Designing a nanobody against a bacterial ferredoxin domain

An arginine on one of the target's helices offers a binder both a positive charge to pair with and a long side chain to lean on. Beside that helix lies an exposed strand, and together they form our site on a (2Fe-2S) ferredoxin domain-containing protein from a Bacillota bacterium. Nothing here is measured in a laboratory: every structure and outcome is a computed prediction.

Target sequence: MSMKSIGELERIRREAAADIGLRVARSRATFVVHMGTDGLAAGARDVMVAILDELKRQGLTDCLVTQTDVTGLHARPPVVDLLIPGQASLTYTGVTPEDARRIVVRHLVGARAAAGQ

Starting nanobody: QVKLEESGGGSVQTGGSLRLTCAASGRTISGYNMGWFRQAPGKEREFVSGIFGDVDTIGYADSVKGRFTISRDNAKNTVDLQMNSLKPEDTAIYYCAASNERDGPIFSDDASYWGQGTQVTVSS

A model of the two together, with the target as the first chain:
Amino acid sequence: MSMKSIGELERIRREAAADIGLRVARSRATFVVHMGTDGLAAGARDVMVAILDELKRQGLTDCLVTQTDVTGLHARPPVVDLLIPGQASLTYTGVTPEDARRIVVRHLVGARAAAGQ
Amino acid sequence: QVKLEESGGGSVQTGGSLRLTCAASGRTISGYNMGWFRQAPGKEREFVSGIFGDVDTIGYADSVKGRFTISRDNAKNTVDLQMNSLKPEDTAIYYCAASNERDGPIFSDDASYWGQGTQVTVSS
């Protein structure tokens, strides 16, 4: 087994980071659920499940759901960032599972999106 | 029909704070998506913060999160935007906006009701 150079490892890391960015840019929407200690204690895992379930119920297969353990927001958990290509990023705070479903529908299924089909 | 009136704008130095208030009349704001938008000179109006459907779910634009706090008082029929750690790039006319909950999200200038706007100026 040959040992990889430091330069080869840095290239592999850059390529993985670029691939993640391409997936986000190609998705209709990306939901980032904050899974730090305060988020988990406030029910962030149930929020992630609700987002995934609502996307499935709506037949939305072009969305990405991911998590972060970054903390530092002075905001009421659970926190969800919403990234839609071409729009400013949004952050939702105090999210319940029911509200998470409303966020999915409101951004991706509402009257304007339905009329476009 | 809802009428919206903004107040609390003014001039402040970088790092300062302002509190904007949107007073609604004509109908109660319960059951509406309420929000704040802003427009800087030469730019399109952009979403700042909103309360979606109920008092517990709040959205913020990435550029203001951690610095701005939105709140709603259904008894007073008002929505406030507390703006802390202000920067020169926050300089804009700030508009209160509302849409019926069922009309979909308010991320652009297609909200059903708008106030007249209040000027916020942040100097270096």
């Amino acid at each position: 087994m040959s040992m990889k150079s430091i330069g080869e490892l840095e290239r592999i890391r850059r390529e993985a980071a670029a691939d993640i960015g391409l997936r986000v840019a190609r998705s209709r929407a990306t939901f980032v659920v904050h899974m730090g200690t305060d988020g988990l204690a406030a029910g962030a895992r149930d929020v992630m499940v609700a987002i995934l379930d609502e996307l499935k119920r709506q037949g939305l297969t072009d969305c990405l759901v991911t998590q972060t353990d970054v903390t530092g927001l002075h905001a009421r958990p659970p926190v969800v960032d919403l990234l839609i290509p071409g729009q400013a990023s949004l952050t939702y705070t105090g999210v319940t599972p029911e509200d998470a479903r409303r966020i999915v529908v409101r951004h991706l299924v509402g009257a304007r999106a339905a009329a476009g089909q | 029909q809802v009428k919206l009136e903004e107040s609390g704008g003014g001039s402040v130095q970088t790092g300062g704070s302002l509190r904007l208030t949107c007073a609604a009349s004509g109908r109660t704001i319960s059951g509406y998506n309420m929000g704040w938008f802003r427009q800087a000179p030469g730019k399109e109006r952009e979403f700042v913060s909103g309360i979606f459907g109920d008092v517990d779910t709040i959205g913020y634009a990435d550029s203001v999160k951690g610095r701005f706090t939105i709140s709603r008082d259904n008894a007073k029929n008002t929505v406030d935007l507390q703006m802390n750690s202000l920067k020169p790039e926050d300089t804009a006319i700030y508009y209160c906006a509302a849409s019926n909950e069922r009309d979909g999200p308010i991320f652009s200038d297609d909200a059903s009701y708008w106030g007249q706007g209040t000027q916020v100026t942040v100097s270096s």

Numbering runs sequentially along each chain, with no antibody scheme. Each trial makes a substitution in the baseline, the best binder so far, whose CDR2 and CDR3 loops and framework meet the target.

Trial 1. Problem: Relative to the baseline, is the Asp110→Tyr variant a tighter or a looser binder? Solution: Looser, by prediction. Asp110, in CDR3, forms a salt bridge with the target's Arg112, while the variant has no reliable pose. Tyrosine is bulky and neutral, so the lost charge pairing is a plausible cause.

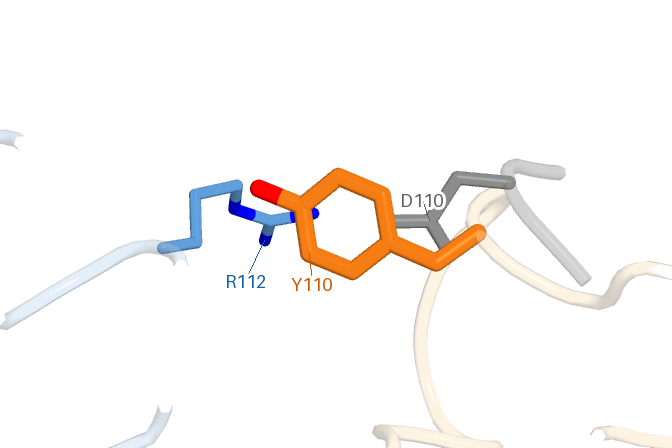
Asp110→Tyr laid onto the earlier pose near target Arg112, with the old side chain gray, the new one orange and target residues blue. Only one of the repeated predictions is pictured each time, with dashes for its possible hydrogen bonds; the text goes by what most predictions agree on, which may be fewer bonds.

Trial 2. Problem: How would binding shift if the binder took on Thr57→Ile? Solution: It is predicted to weaken. This CDR2 threonine rests against the target's Tyr92 and Asp99 and hydrogen-bonds to the latter. Isoleucine keeps the branched shape but lacks the hydroxyl, which may be why the variant cannot be placed with confidence.

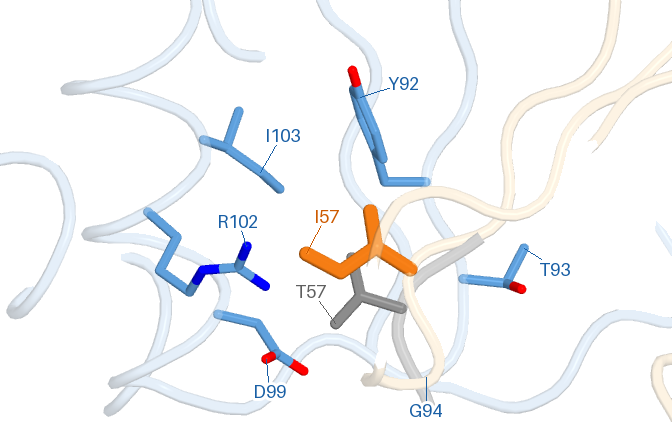
Thr57→Ile with target Tyr92, Asp99 and neighboring residues.

Trial 3. Problem: What is the net effect of Pro105→Ile on binding? Solution: A predicted net loss. Pro105, in CDR3, lies against the target's helical Arg106, and no dependable pose emerges with isoleucine. Both residues are nonpolar, so proline's compact ring or its restraint of the loop may be what matters.

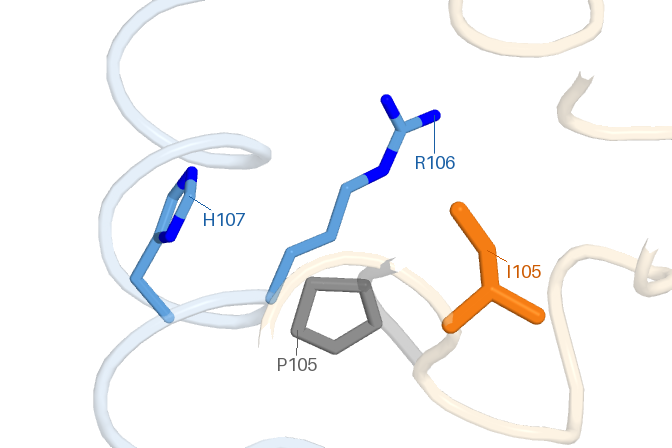
Pro105→Ile beside target Arg106 and His107.

Trial 4. Problem: Does Pro105→Glu impair binding? Solution: Yes, modelled binding is impaired. Glutamate could in principle replace proline's packing against target Arg106 with a salt bridge, but the variant's placement is uncertain. With both a nonpolar and an acidic replacement faring worse, the ring itself seems valuable.

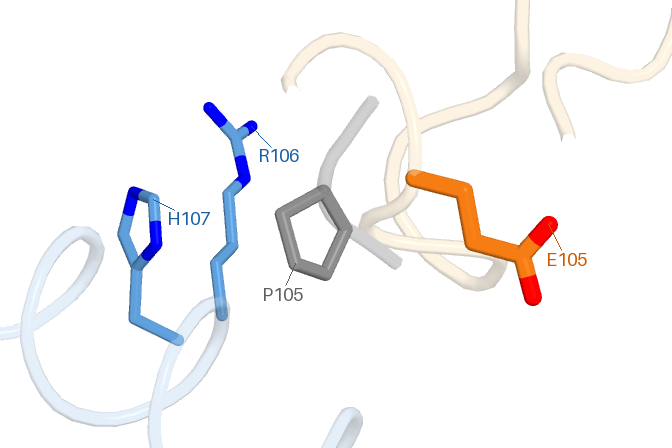
Pro105→Glu beside target Arg106 and His107.

Trial 5. Problem: Is Gly53→Arg deleterious to binding? Solution: No, it is predicted to be advantageous. Neither residue at this CDR2 position touches the target steadily, but other contacts shift. The binder's Thr57 now meets target Val95, Asp103 makes a backbone hydrogen bond to target Arg106, and Phe107 trades target Leu90 for Arg106. The benefit appears indirect, perhaps through a reshaped loop. Arg53 joins the baseline.

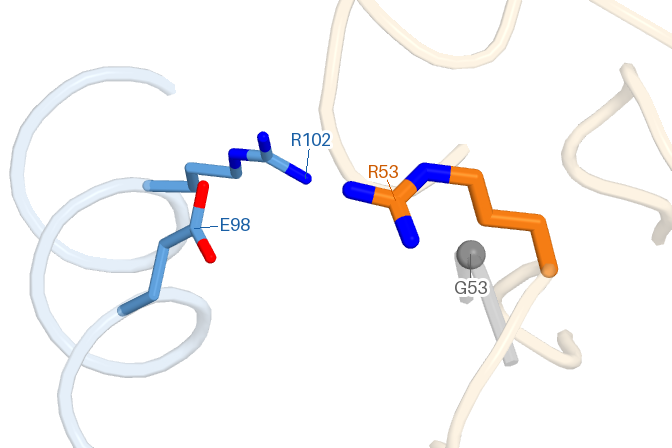
Gly53→Arg near target Glu98 and Arg102, with the old binder laid onto the new pose.

Trial 6. Problem: Is Thr57→Ile a good or a bad idea on this new baseline? Solution: A bad idea, as predicted binding drops sharply. Thr57 now hydrogen-bonds to the target's Gly94 backbone and to Asp99, while nestling against Val95 and Asp99. Isoleucine's side chain can make neither bond, and the variant again lacks a trustworthy pose.

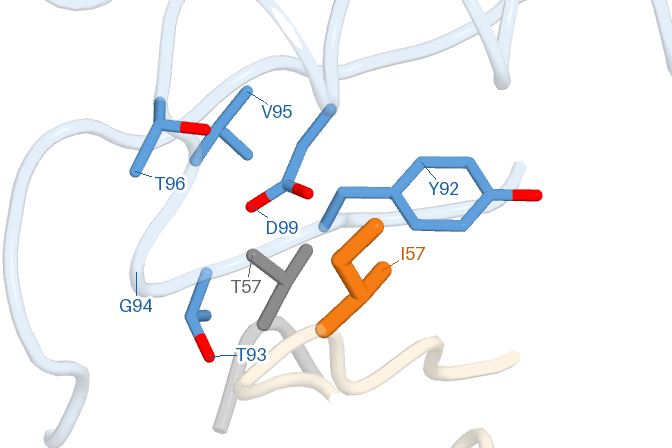
Thr57→Ile with target Gly94, Val95, Asp99 and their neighbors.

Trial 7. Problem: Is the Thr57→Leu variant a tighter or a looser binder than the baseline? Solution: Looser, as computed, and with no convincing pose. Leucine branches farther from the backbone than isoleucine but is equally unable to hydrogen-bond to target Gly94 and Asp99. Together these trials suggest that the spot needs a small polar side chain.

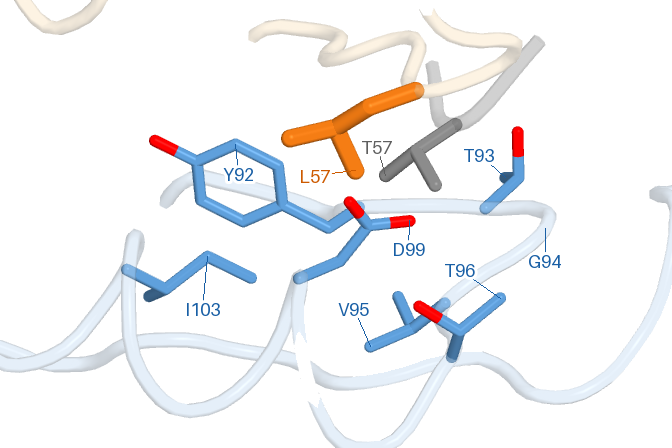
Thr57→Leu with target Gly94, Val95, Asp99 and their neighbors.

Trial 8. Problem: How would binding shift with Phe52→Glu? Solution: It is expected to weaken greatly. The CDR2 phenylalanine covers the target's Tyr92, Asp99 and Ile103, whereas the variant finds no clear position. Glutamate removes an aromatic ring from a partly hydrophobic patch and probably brings like charges together at Asp99.

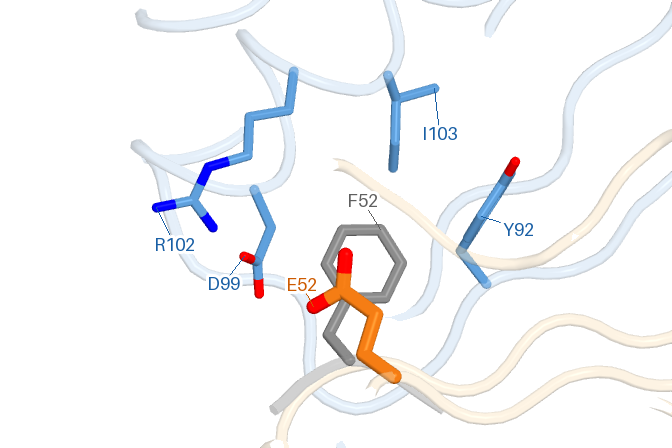
Phe52→Glu with target Tyr92, Asp99, Arg102 and Ile103.

Trial 9. Problem: What is the net effect of Ile58→Pro? Solution: A large net loss in predicted binding. Ile58, in CDR2, makes a backbone-to-backbone hydrogen bond with Thr93 of the target's strand. The variant has no reliable pose. Proline lacks an amide hydrogen and fits strands poorly, so it likely disrupts this pairing.

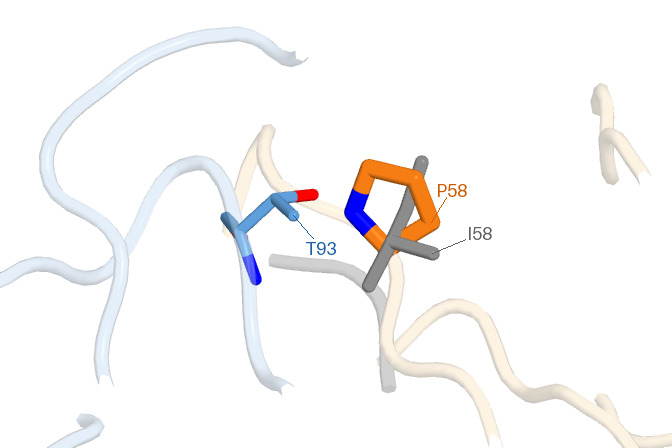
Ile58→Pro laid onto the earlier pose beside target Thr93.

Trial 10. Problem: Does Arg53→Glu impair binding? Solution: Yes, according to the prediction. Arg53 has no steady partner on the target, yet reversing its charge leaves the complex uncertain. No lost contact explains this, although longer-range electrostatics or loop shape could contribute.

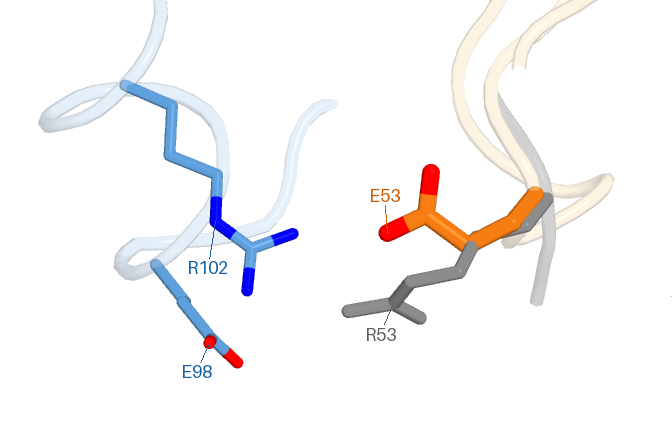
Arg53→Glu laid onto the earlier pose near target Glu98 and Arg102.

Trial 11. Problem: Is Ile58→Ala deleterious to binding? Solution: No, it brings a large predicted advantage. Alanine keeps the backbone bond to target Thr93, and the binder's framework Tyr60 now also presses against that threonine. Trimming the side chain may make room for a closer fit while sparing the amide that proline removes. Ala58 is carried forward.

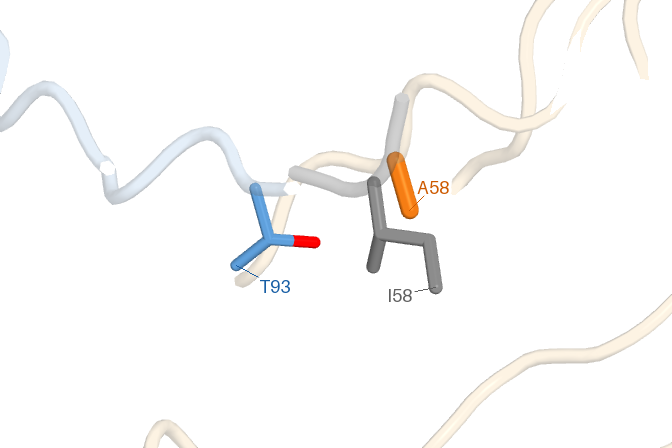
Ile58→Ala beside target Thr93.

Trial 12. Problem: Is Val55→Gly a good or a bad idea? Solution: A good idea, as computed affinity rises. The CDR2 valine only grazes target Asp99, and glycine makes no lasting contact. The neighboring Asp54 regains a salt bridge to target Arg102 that the starting design has, although the binder's Pro105 loses a backbone hydrogen bond to target Arg106. Glycine's flexibility may help the loop aim Asp54. Gly55 enters the baseline.

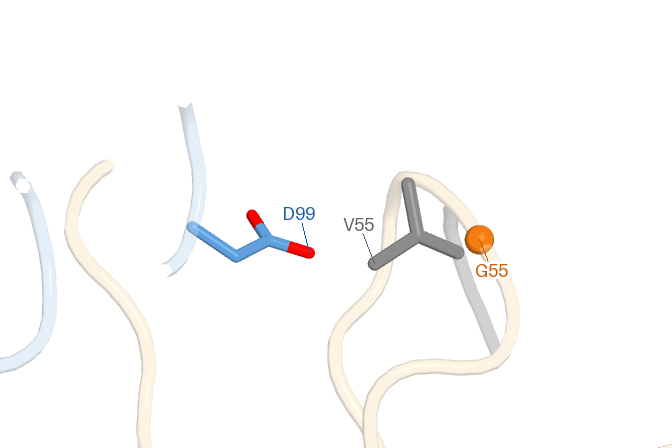
Val55→Gly near target Asp99.

Trial 13. Problem: Is the Ala58→Asn variant a tighter or a looser binder than the baseline? Solution: Much looser, by prediction. The backbone bond to target Thr93 survives, and the binder's Thr57 even gains contact with target Tyr92, so the contacts do not account for the drop. Like isoleucine, asparagine may simply be too large here, and its polar group could add to the cost.

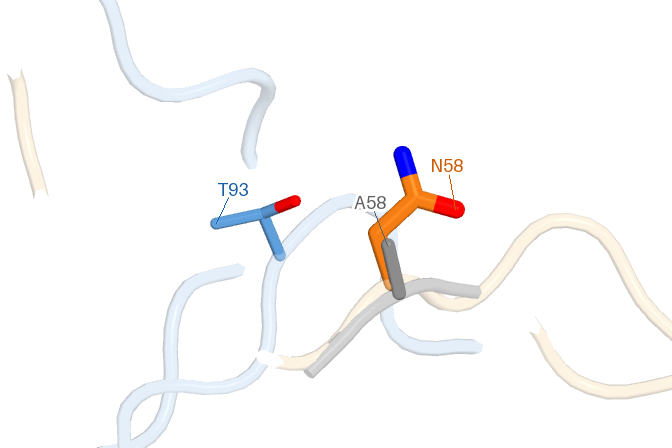
Ala58→Asn beside target Thr93.

Trial 14. Problem: How would binding shift with Ser112→Asp? Solution: It is predicted to stay about the same. Neither side chain at this CDR3 position holds a contact with the target. Elsewhere, the binder's Glu101 settles against target Arg106 and Pro105 recovers its backbone bond to that arginine, without clear benefit. The baseline keeps Ser112.

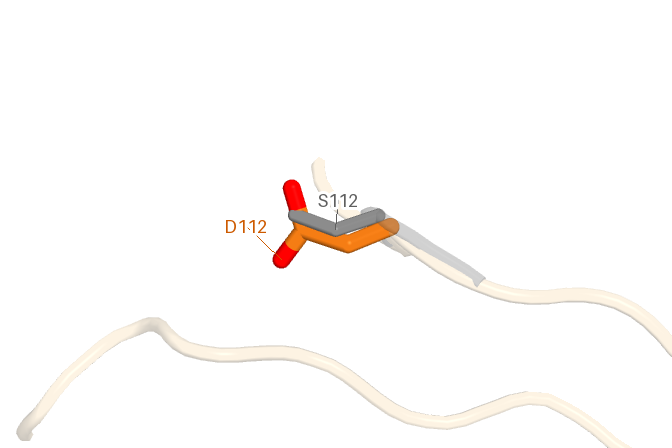
Ser112→Asp, with no target residue close enough to be drawn.

Trial 15. Problem: What is the net effect of Asp56→Gly? Solution: A net loss in modelled binding. Asp56, in CDR2, forms a salt bridge with Arg76 on a target loop, while glycine merely brushes the target's Arg76 and Thr93. Unlike the glycine one position earlier, this one removes a charge pair, which probably explains the difference.

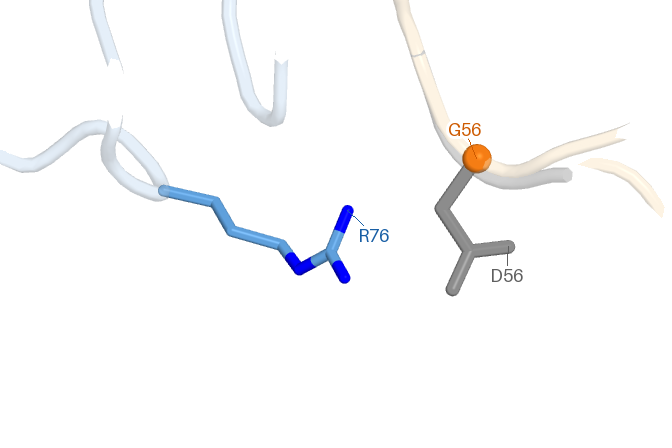
Asp56→Gly beside target Arg76.

The best design overall is Gly53→Arg/Val55→Gly/Ile58→Ala, with all three substitutions in CDR2. Its interface is confidently modelled, and its predicted binding is far better than that of the starting nanobody.

Final sequence: QVKLEESGGGSVQTGGSLRLTCAASGRTISGYNMGWFRQAPGKEREFVSGIFRDGDTAGYADSVKGRFTISRDNAKNTVDLQMNSLKPEDTAIYYCAASNERDGPIFSDDASYWGQGTQVTVSS

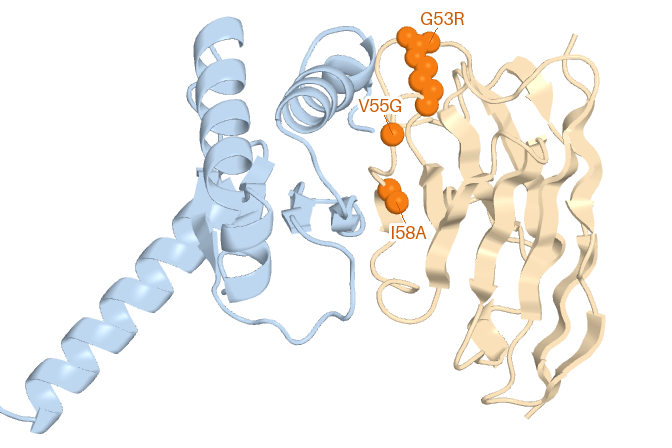
The final complex, with the target pale blue, the binder pale orange and side chains that differ from the start as orange spheres.

What does this target want from a binder? The predictions favor backbone pairing along its exposed strand, with the binder's Ala58, Tyr60 and Asp62 bonded to target Thr93, Thr91 and Ser89, respectively. Alanine suits position 58 best among the residues tried. Near the target's helix, the predictions favor an aromatic ring at binder position 52 over target Tyr92 and Ile103, threonine's hydroxyl at 57 for target Gly94 and Asp99, and proline at 105 against target Arg106. The binder's Phe47, Lys65 and Phe107 also make contacts, but their importance is untested.

The target's arginines attract acidic partners. In the final model, binder Asp54 pairs with target Arg102, Asp56 with Arg76, Asp109 with Arg112, and Asp110 with Arg106, although only positions 56 and 110 are tested. The binder's Arg53 and Gly55 appear to help indirectly.

In the binder, the predictions argue against removing the acids at 56 or 110, putting a larger hydrophobic residue at 57, or using proline or a bulkier side chain than alanine at 58. Nor do they favor adding acid indiscriminately: glutamate fares worse at 52, 53 and 105, and aspartate at 112 brings no clear gain.